Student: The target is a bacterial arylesterase: MKKIILILFLFTLQITNANSTANASTILFLGDSLTEGLGVNQEDAFPSLVETLIETELNTTVMVINGGVSGSTTSDGLARLKWYLKKKPSLMFLALGANDGLRGFDLKESQKNLEEVIEYAQEDNVTVLLAGMLIPPNYGLEYSEDFKKMYEDIAVKYKLKSMSFLLDGVAGEKSLNQKDGIHPNEEGHKVIAKKVFEFIKEYL

The starting minibinder is: MTDEEIAERLEKLVEKLKNSPIENPILAGIYESLVKKQGISIEDAIEDFKAWAEYYGKTPEEFFEYLEELF

Co-folded model of the target and the binder:
Amino acid sequence: MKKIILILFLFTLQITNANSTANASTILFLGDSLTEGLGVNQEDAFPSLVETLIETELNTTVMVINGGVSGSTTSDGLARLKWYLKKKPSLMFLALGANDGLRGFDLKESQKNLEEVIEYAQEDNVTVLLAGMLIPPNYGLEYSEDFKKMYEDIAVKYKLKSMSFLLDGVAGEKSLNQKDGIHPNEEGHKVIAKKVFEFIKEYL
Amino acid sequence: MTDEEIAERLEKLVEKLKNSPIENPILAGIYESLVKKQGISIEDAIEDFKAWAEYYGKTPEEFFEYLEELF
Repeated sequence: MKKIILILFLFTLQITNANSTANASTILFLGDSLTEGLGVNQEDAFPSLVETLIETELNTTVMVINGGVSGSTTSDGLARLKWYLKKKPSLMFLALGANDGLRGFDLKESQKNLEEVIEYAQEDNVTVLLAGMLIPPNYGLEYSEDFKKMYEDIAVKYKLKSMSFLLDGVAGEKSLNQKDGIHPNEEGHKVIAKKVFEFIKEYL
Repeated sequence: MTDEEIAERLEKLVEKLKNSPIENPILAGIYESLVKKQGISIEDAIEDFKAWAEYYGKTPEEFFEYLEELF
């Protein structure tokens, strides 16, 4: 009788573990107005479109958390990450820093803030994918080059896979942006979602 | 476009920025850099313009045309 009870316990434990590893991943998108989908419906924002692409192209169920907040800078990242960690994401797509660059912030502080977010997430066993960004030379070419290098240096330091420019193929396209020329419309979000899906799919 | 052609078009763009209401954020950024920032050399302005064009995925000529649409 004791040996039969032990076998049943081990069998139940193996089944429970297999089911846990087969269940849907939770993906956190931590970002700004681009991630939030300012000016489009939430279902048309690229995080929602990526969820659909994963479900249709990979036949896999995922939970997507849209953690975008318009106007966010890197200084907002850690507090917001800590809030979303209660949902136990397995993967984070980190897209912060564009507002820092557009406001001419001290890039040493921006880098420190991003590194704190990455370290905290990795300590909690969250896989981090970095959305690199570029800025126009509003504060001069050297500042724009330093901004690009900040993402490159972070990616090397923390061994992250990174996108070089989240808005590649969208920036400057009138048909893909709203009237302000800087926020993507619904079609622009589709282009972004396709690129982000291709970037993240090997981690799913 | 040659650097000489870019310089000529930049001079016209700067004059238009000075005489226009600037509501578009792209134009506002260029206004801050090329008009409000004093002491920029023409050589630096040309290189900055090429970098703006590259950021928006355009040649310098295409970028001049794009900016005209934002006024």

Where do they meet?

Tutor: Mainly along target loops. Binder helix 3 covers the largely nonpolar L134–P137 stretch and F165, helix 2 meets N138 and D180–I182, and helix 4 reaches K174. Residues numbered above 71 here are the target's; the rest are the binder's. All structures and binding changes are computed, not measured in a lab.

Student: The first step is I26->V, Y55->Q and E69->A. I26 touches G181 and I182, Y55 covers L134–P136 and F165, and E69 pairs with K174. Does binding get worse or better?

Tutor: Much worse, the prediction says. No reliable pose emerges, possibly because nonpolar contact and a salt bridge go together.

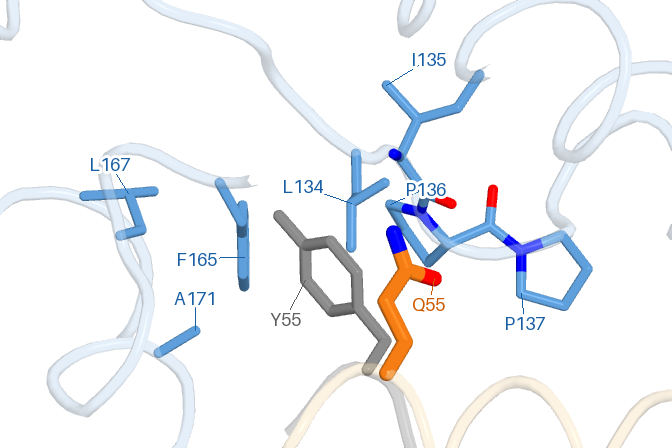
Y55->Q laid onto the starting pose near L134–P137 and F165, with old side chain gray, new orange and target blue. Each close-up shows one of several predicted models, with close polar atoms joined by dashes; some don't hold up in repeat predictions, and the text doesn't count them.

Student: I only have budget for improvements. Does E32->I, K37->R, W52->F and Y55->F qualify? E32 and K37 lack steady contacts; W52 hydrogen-bonds to N138, and Y55 to L134's backbone.

Tutor: It qualifies; predicted binding rises greatly, making this the running best. The phenylalanines keep the packing without those hydrogen bonds, I32 and R37 reach Y139, and S33 gains a backbone bond with N138. Broader nonpolar coverage may explain it, though no mutation is isolated.

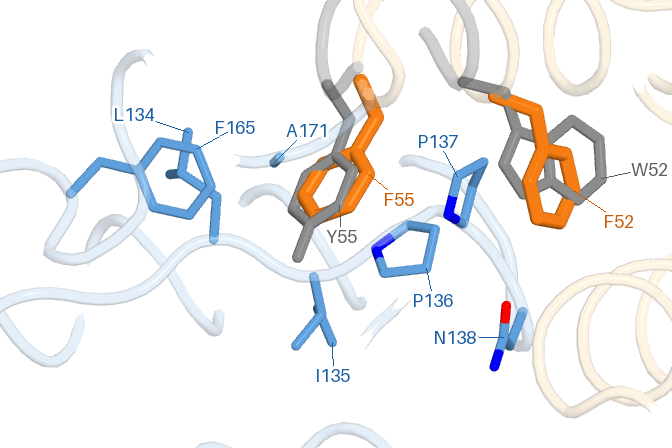
Y55->F and W52->F beside L134–N138 and F165.

Student: Is G29->N, I32->T, F52->V and Y56->V an improvement on the running best? G29 grazes N138, I32 meets Y139, F52 covers P136–N138, and Y56 touches P136 and G172.

Tutor: No, a large predicted step backward, with no dependable pose. Valines probably cannot span what the rings cover.

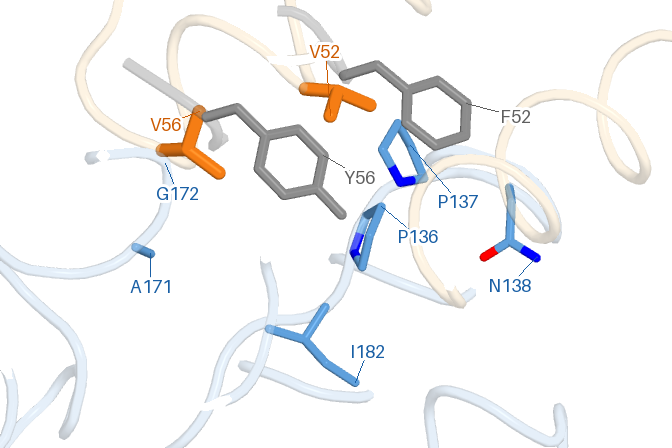
F52->V and Y56->V near P136–N138 and G172.

Student: Worse or better with P25->H, I32->N, R37->Q and E69->W? P25 rests on D180 and I182, I32 and R37 on Y139, and E69 pairs with K174.

Tutor: Worse, by prediction. W69 contacts K174, K179 and G181, but the salt bridge goes, as do both Y139 contacts and position 25's hold on D180. Those losses seem to outweigh the gains.

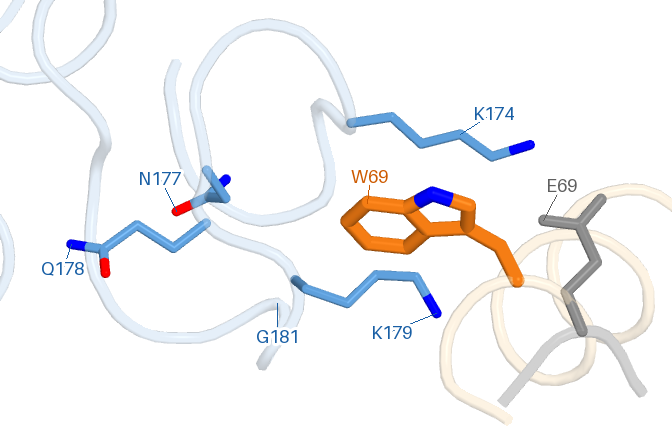
E69->W near K174, K179 and G181.

Student: Does I26->L, S33->L and K58->E earn my budget? I26 touches G181 and I182, S33 hydrogen-bonds to P137 and N138, and K58 to G172's backbone.

Tutor: It doesn't; expected binding drops sharply, and the pose is uncertain. Leucine may crowd serine's close approach, and glutamate cannot donate lysine's hydrogen bond.

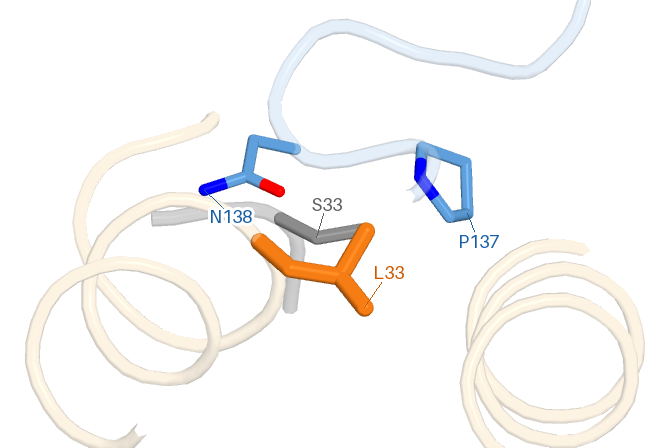
S33->L beside P137 and N138.

Student: Would F55->L alone improve on the running best? F55 lies against L134, I135, P136 and F165.

Tutor: No, it is a big predicted setback, leaving no trustworthy pose. Leucine is also hydrophobic, so this patch apparently needs the ring's size or flat shape.

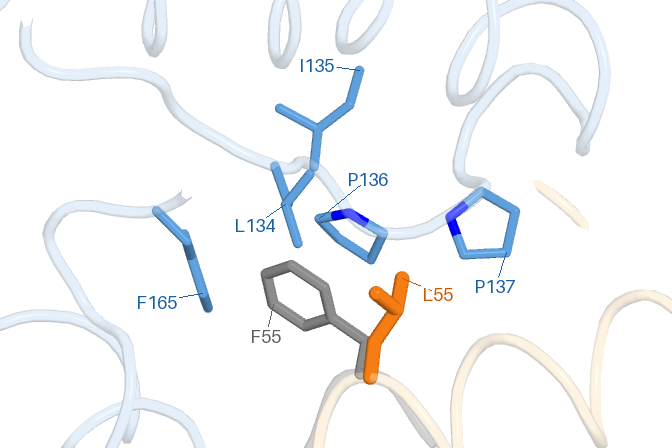
F55->L laid onto the earlier pose beside L134–P137 and F165.

Student: Which way does binding go with S41->T, A51->G and E69->D? S41 has no steady partner, A51 touches P137 and L141, and E69 pairs with K174.

Tutor: Better, in the model, so all three carry forward. D69 keeps the salt bridge, G51 only brushes its neighbors, T41 stays free, and Y56 leaves P136. These contacts don't explain the gain.

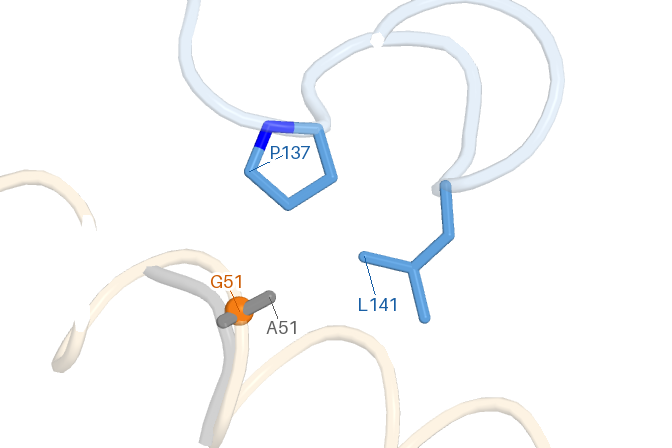
A51->G beside P137 and L141.

Student: Is P25->T, E47->I and F52->Y worth funding? P25 meets D180 and I182, E47 grazes L141, and F52 covers P136–N138.

Tutor: It isn't; computed binding falls steeply. Y52 adds hydrogen bonds to N138, but S33 loses its backbone bond there and T25 loses D180. The hydroxyl may disturb the fit.

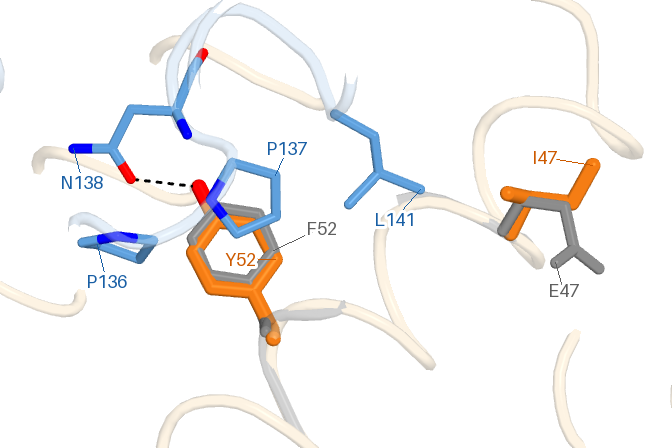
F52->Y and E47->I near P136–N138 and L141.

Student: Does F52->Y with Y56->F and Y66->W beat the running best? F52 sits on P136–N138 and Y56 on G172, while Y66 skims G172 and G181.

Tutor: No, it is predicted to fall far behind. F56 and W66 keep similar contacts, while Y52 again bonds to N138 and S33's bond there disappears. Perhaps the new bonds don't repay stripping water from the hydroxyl.

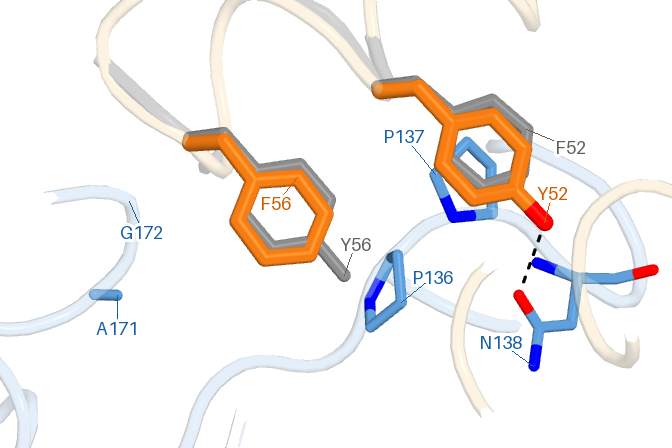
F52->Y and Y56->F near P136–N138 and G172.

Student: Worse or better with I32->K, F52->I, F55->N and K58->L? I32 meets Y139, the rings cover L134–N138 and F165, and K58 bonds to G172.

Tutor: Far worse, as modelled, with no settled placement. Losing both rings probably dismantles the nonpolar center of the interface.

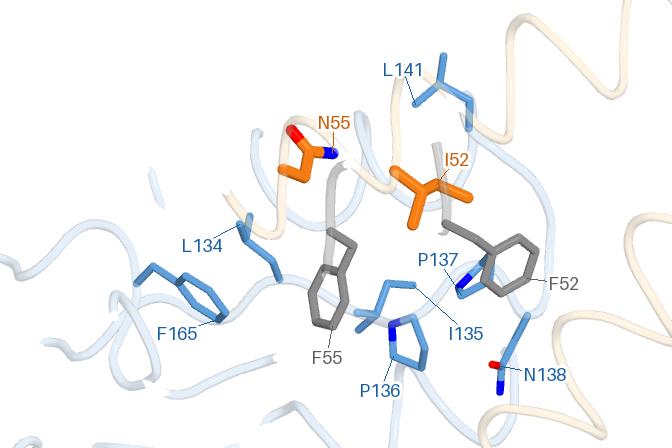
F55->N and F52->I beside L134–N138 and F165.

Student: Does E47->A, F52->W and F55->Y qualify for my budget? E47 skims L141, and the phenylalanines covering L134–N138 revert to their starting identities.

Tutor: It doesn't; predicted binding goes down. Both rings still pack and W52 bonds to N138, but S33 loses its bonds to P137 and N138. Plain rings seem to fit this loop better than larger ones bearing polar groups.

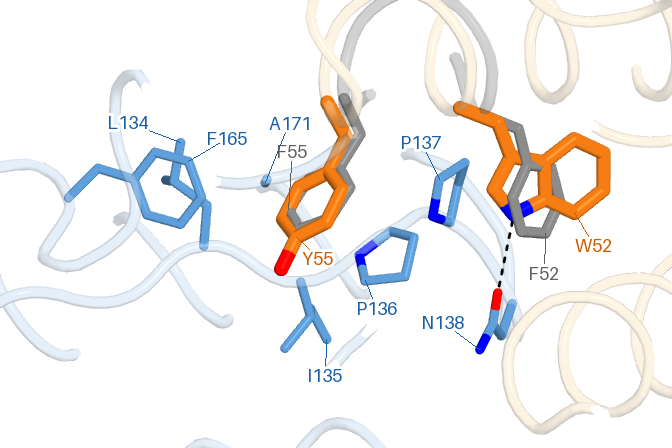
F55->Y and F52->W beside L134–N138 and F165.

Student: Is I32->M, S33->Y and D48->E an improvement? I32 touches Y139, S33 bonds to P137 and N138, and D48 brushes P137, G140 and L141.

Tutor: No, a major computed step backward, without a credible pose. Tyrosine may be too bulky where serine sits against the target backbone.

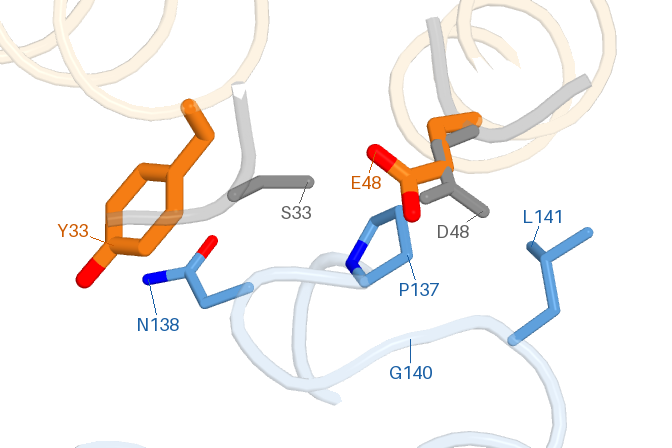
S33->Y and D48->E near P137, N138, G140 and L141.

Student: Does binding get worse or better with I32->K, R37->K, F52->W and Y66->W? I32 and R37 share Y139, F52 covers P136–N138, and Y66 grazes G172 and G181.

Tutor: Much worse is the prediction, and the placement is unresolved. Altering both Y139 partners while enlarging residue 52 plausibly loosens the hold on that loop.

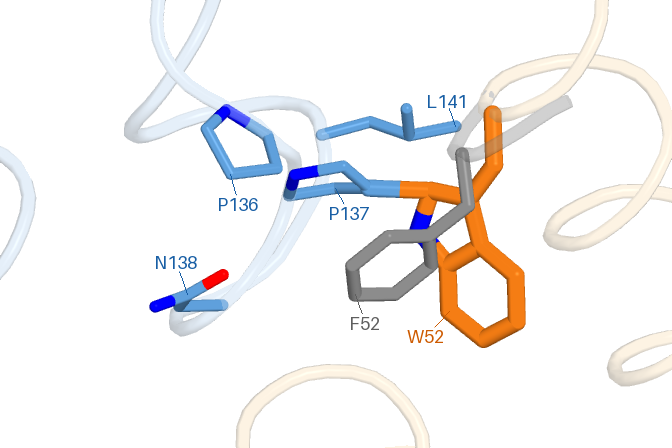
F52->W near P136–N138 and L141.

Student: Should my budget stretch to L70->F? L70 makes no lasting target contact.

Tutor: It should; predicted binding goes up, and this becomes the running best. F70 lies against G181. Glycine has no side chain, so the larger ring probably reaches exposed backbone that leucine misses.

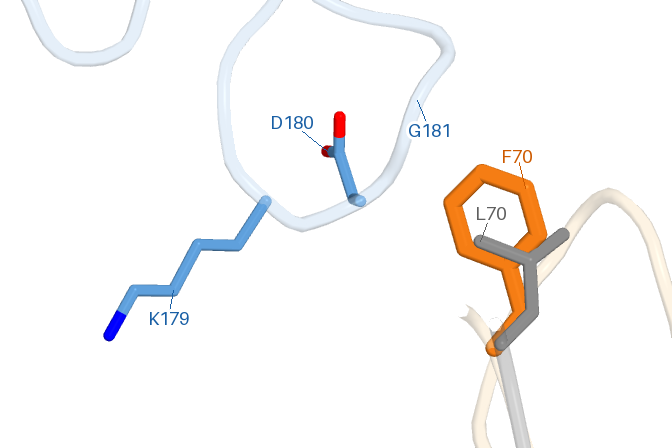
L70->F beside K179, D180 and G181.

Student: Would E47->Q, F52->H, F55->K and K58->R improve on that? E47 skims L141, the rings cover L134–N138 and F165, and K58 bonds to G172.

Tutor: No, the model puts it far behind and finds no convincing pose. A charged lysine on F55's nonpolar patch is a likely contributor.

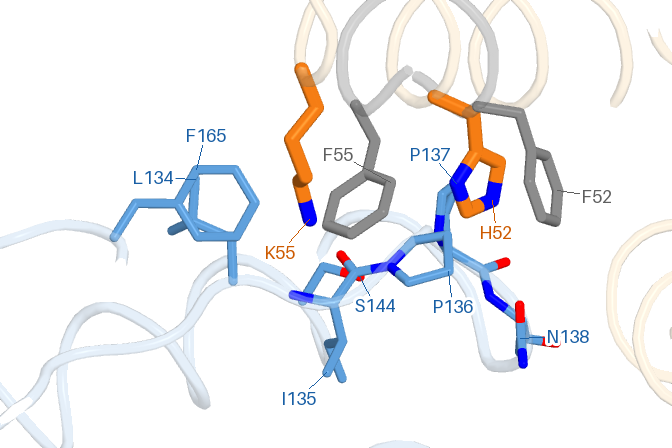
F55->K and F52->H laid onto the earlier pose near L134–N138 and F165.

Student: Worse or better with K36->E? K36, in helix 2, has no regular target partner.

Tutor: Most likely neither, by prediction, so K36 stays. E36 finds no partner either, presumably why reversing the charge matters little.

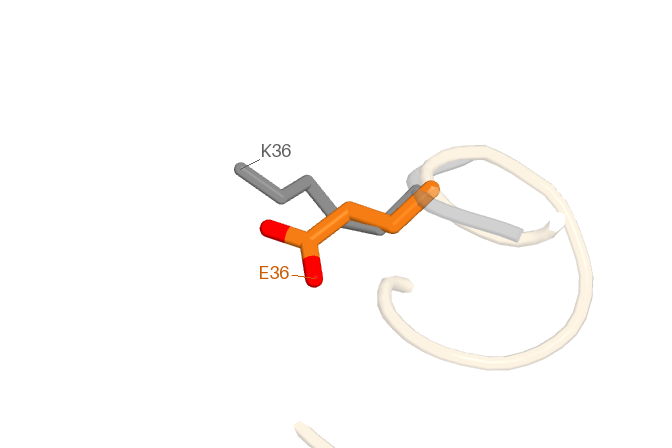
K36->E, with no target residue close enough to draw.

Student: Does I26->V, I32->Q, I40->L and F52->Y merit the spending? I26 touches G181 and I182, I32 meets Y139, I40 is unengaged, and F52 covers P136–N138.

Tutor: It doesn't; expected binding declines. Q32 touches N138 and Y139, L40 stays free, and Y52 bonds to N138, but V26 loses I182. The shorter side chain and the added hydroxyl may both cost something.

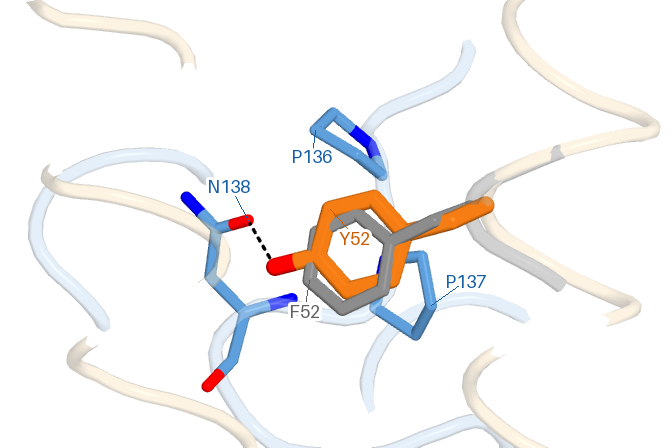
F52->Y beside P136, P137 and N138.

Student: Is D48->L, E62->K and F71->W an improvement? D48 brushes P137, G140 and L141; the others lack steady contacts.

Tutor: No, it is predicted to be roughly equal and isn't kept. L48 settles on G140, while S33 loses its hydrogen bonds and R37 leaves Y139. Gain and losses may cancel.

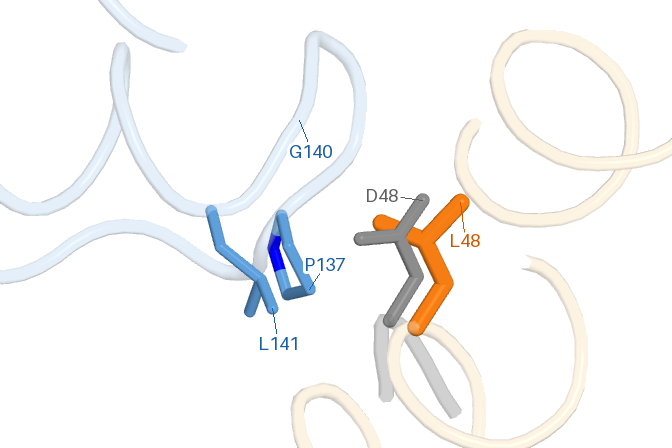
D48->L near P137, G140 and L141.

Student: Which design comes out best overall?

Tutor: The one carrying E32->I, K37->R, S41->T, A51->G, W52->F, Y55->F, E69->D and L70->F. Its modelled interface is confident, and its predicted binding far exceeds the start's. Its sequence is: MTDEEIAERLEKLVEKLKNSPIENPILAGIYISLVKRQGITIEDAIEDFKGFAEFYGKTPEEFFEYLEDFF

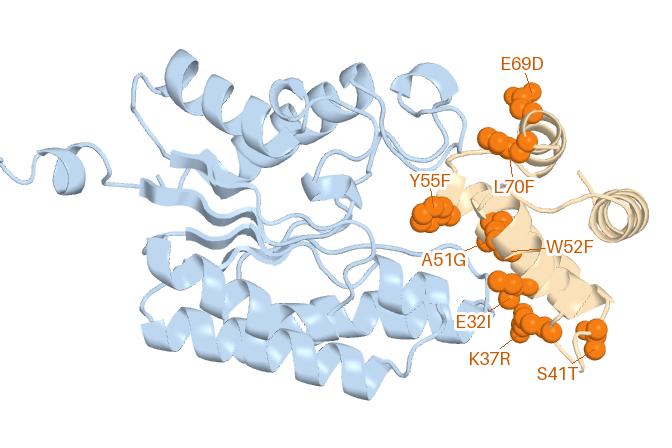
The final complex, with target pale blue, binder pale orange and side chains that differ from the start as orange spheres.

Student: So what does this target want from a binder?

Tutor: The predictions favor phenylalanines at binder positions 52 and 55, over the target's L134–N138 loop and F165. The need for a ring is clearest at 55, where leucine alone is very costly; position 52 only ever changes in company. Nearby, they favor a small serine at 33, with isoleucine at 32 and arginine at 37 against Y139.

Across the site, they favor P25 and I26 packing on D180–I182, a ring at 70 over G181, and an acidic residue at 69 facing K174. N24 and K58 supply hydrogen bonds to the target backbone, while Y56 and Y66 rest on G172.

They disfavor designs that remove the central rings, put tyrosine or tryptophan at 52, or add bulk at 33. On this surface, an extra hydrogen bond appears to be no substitute for a close nonpolar fit.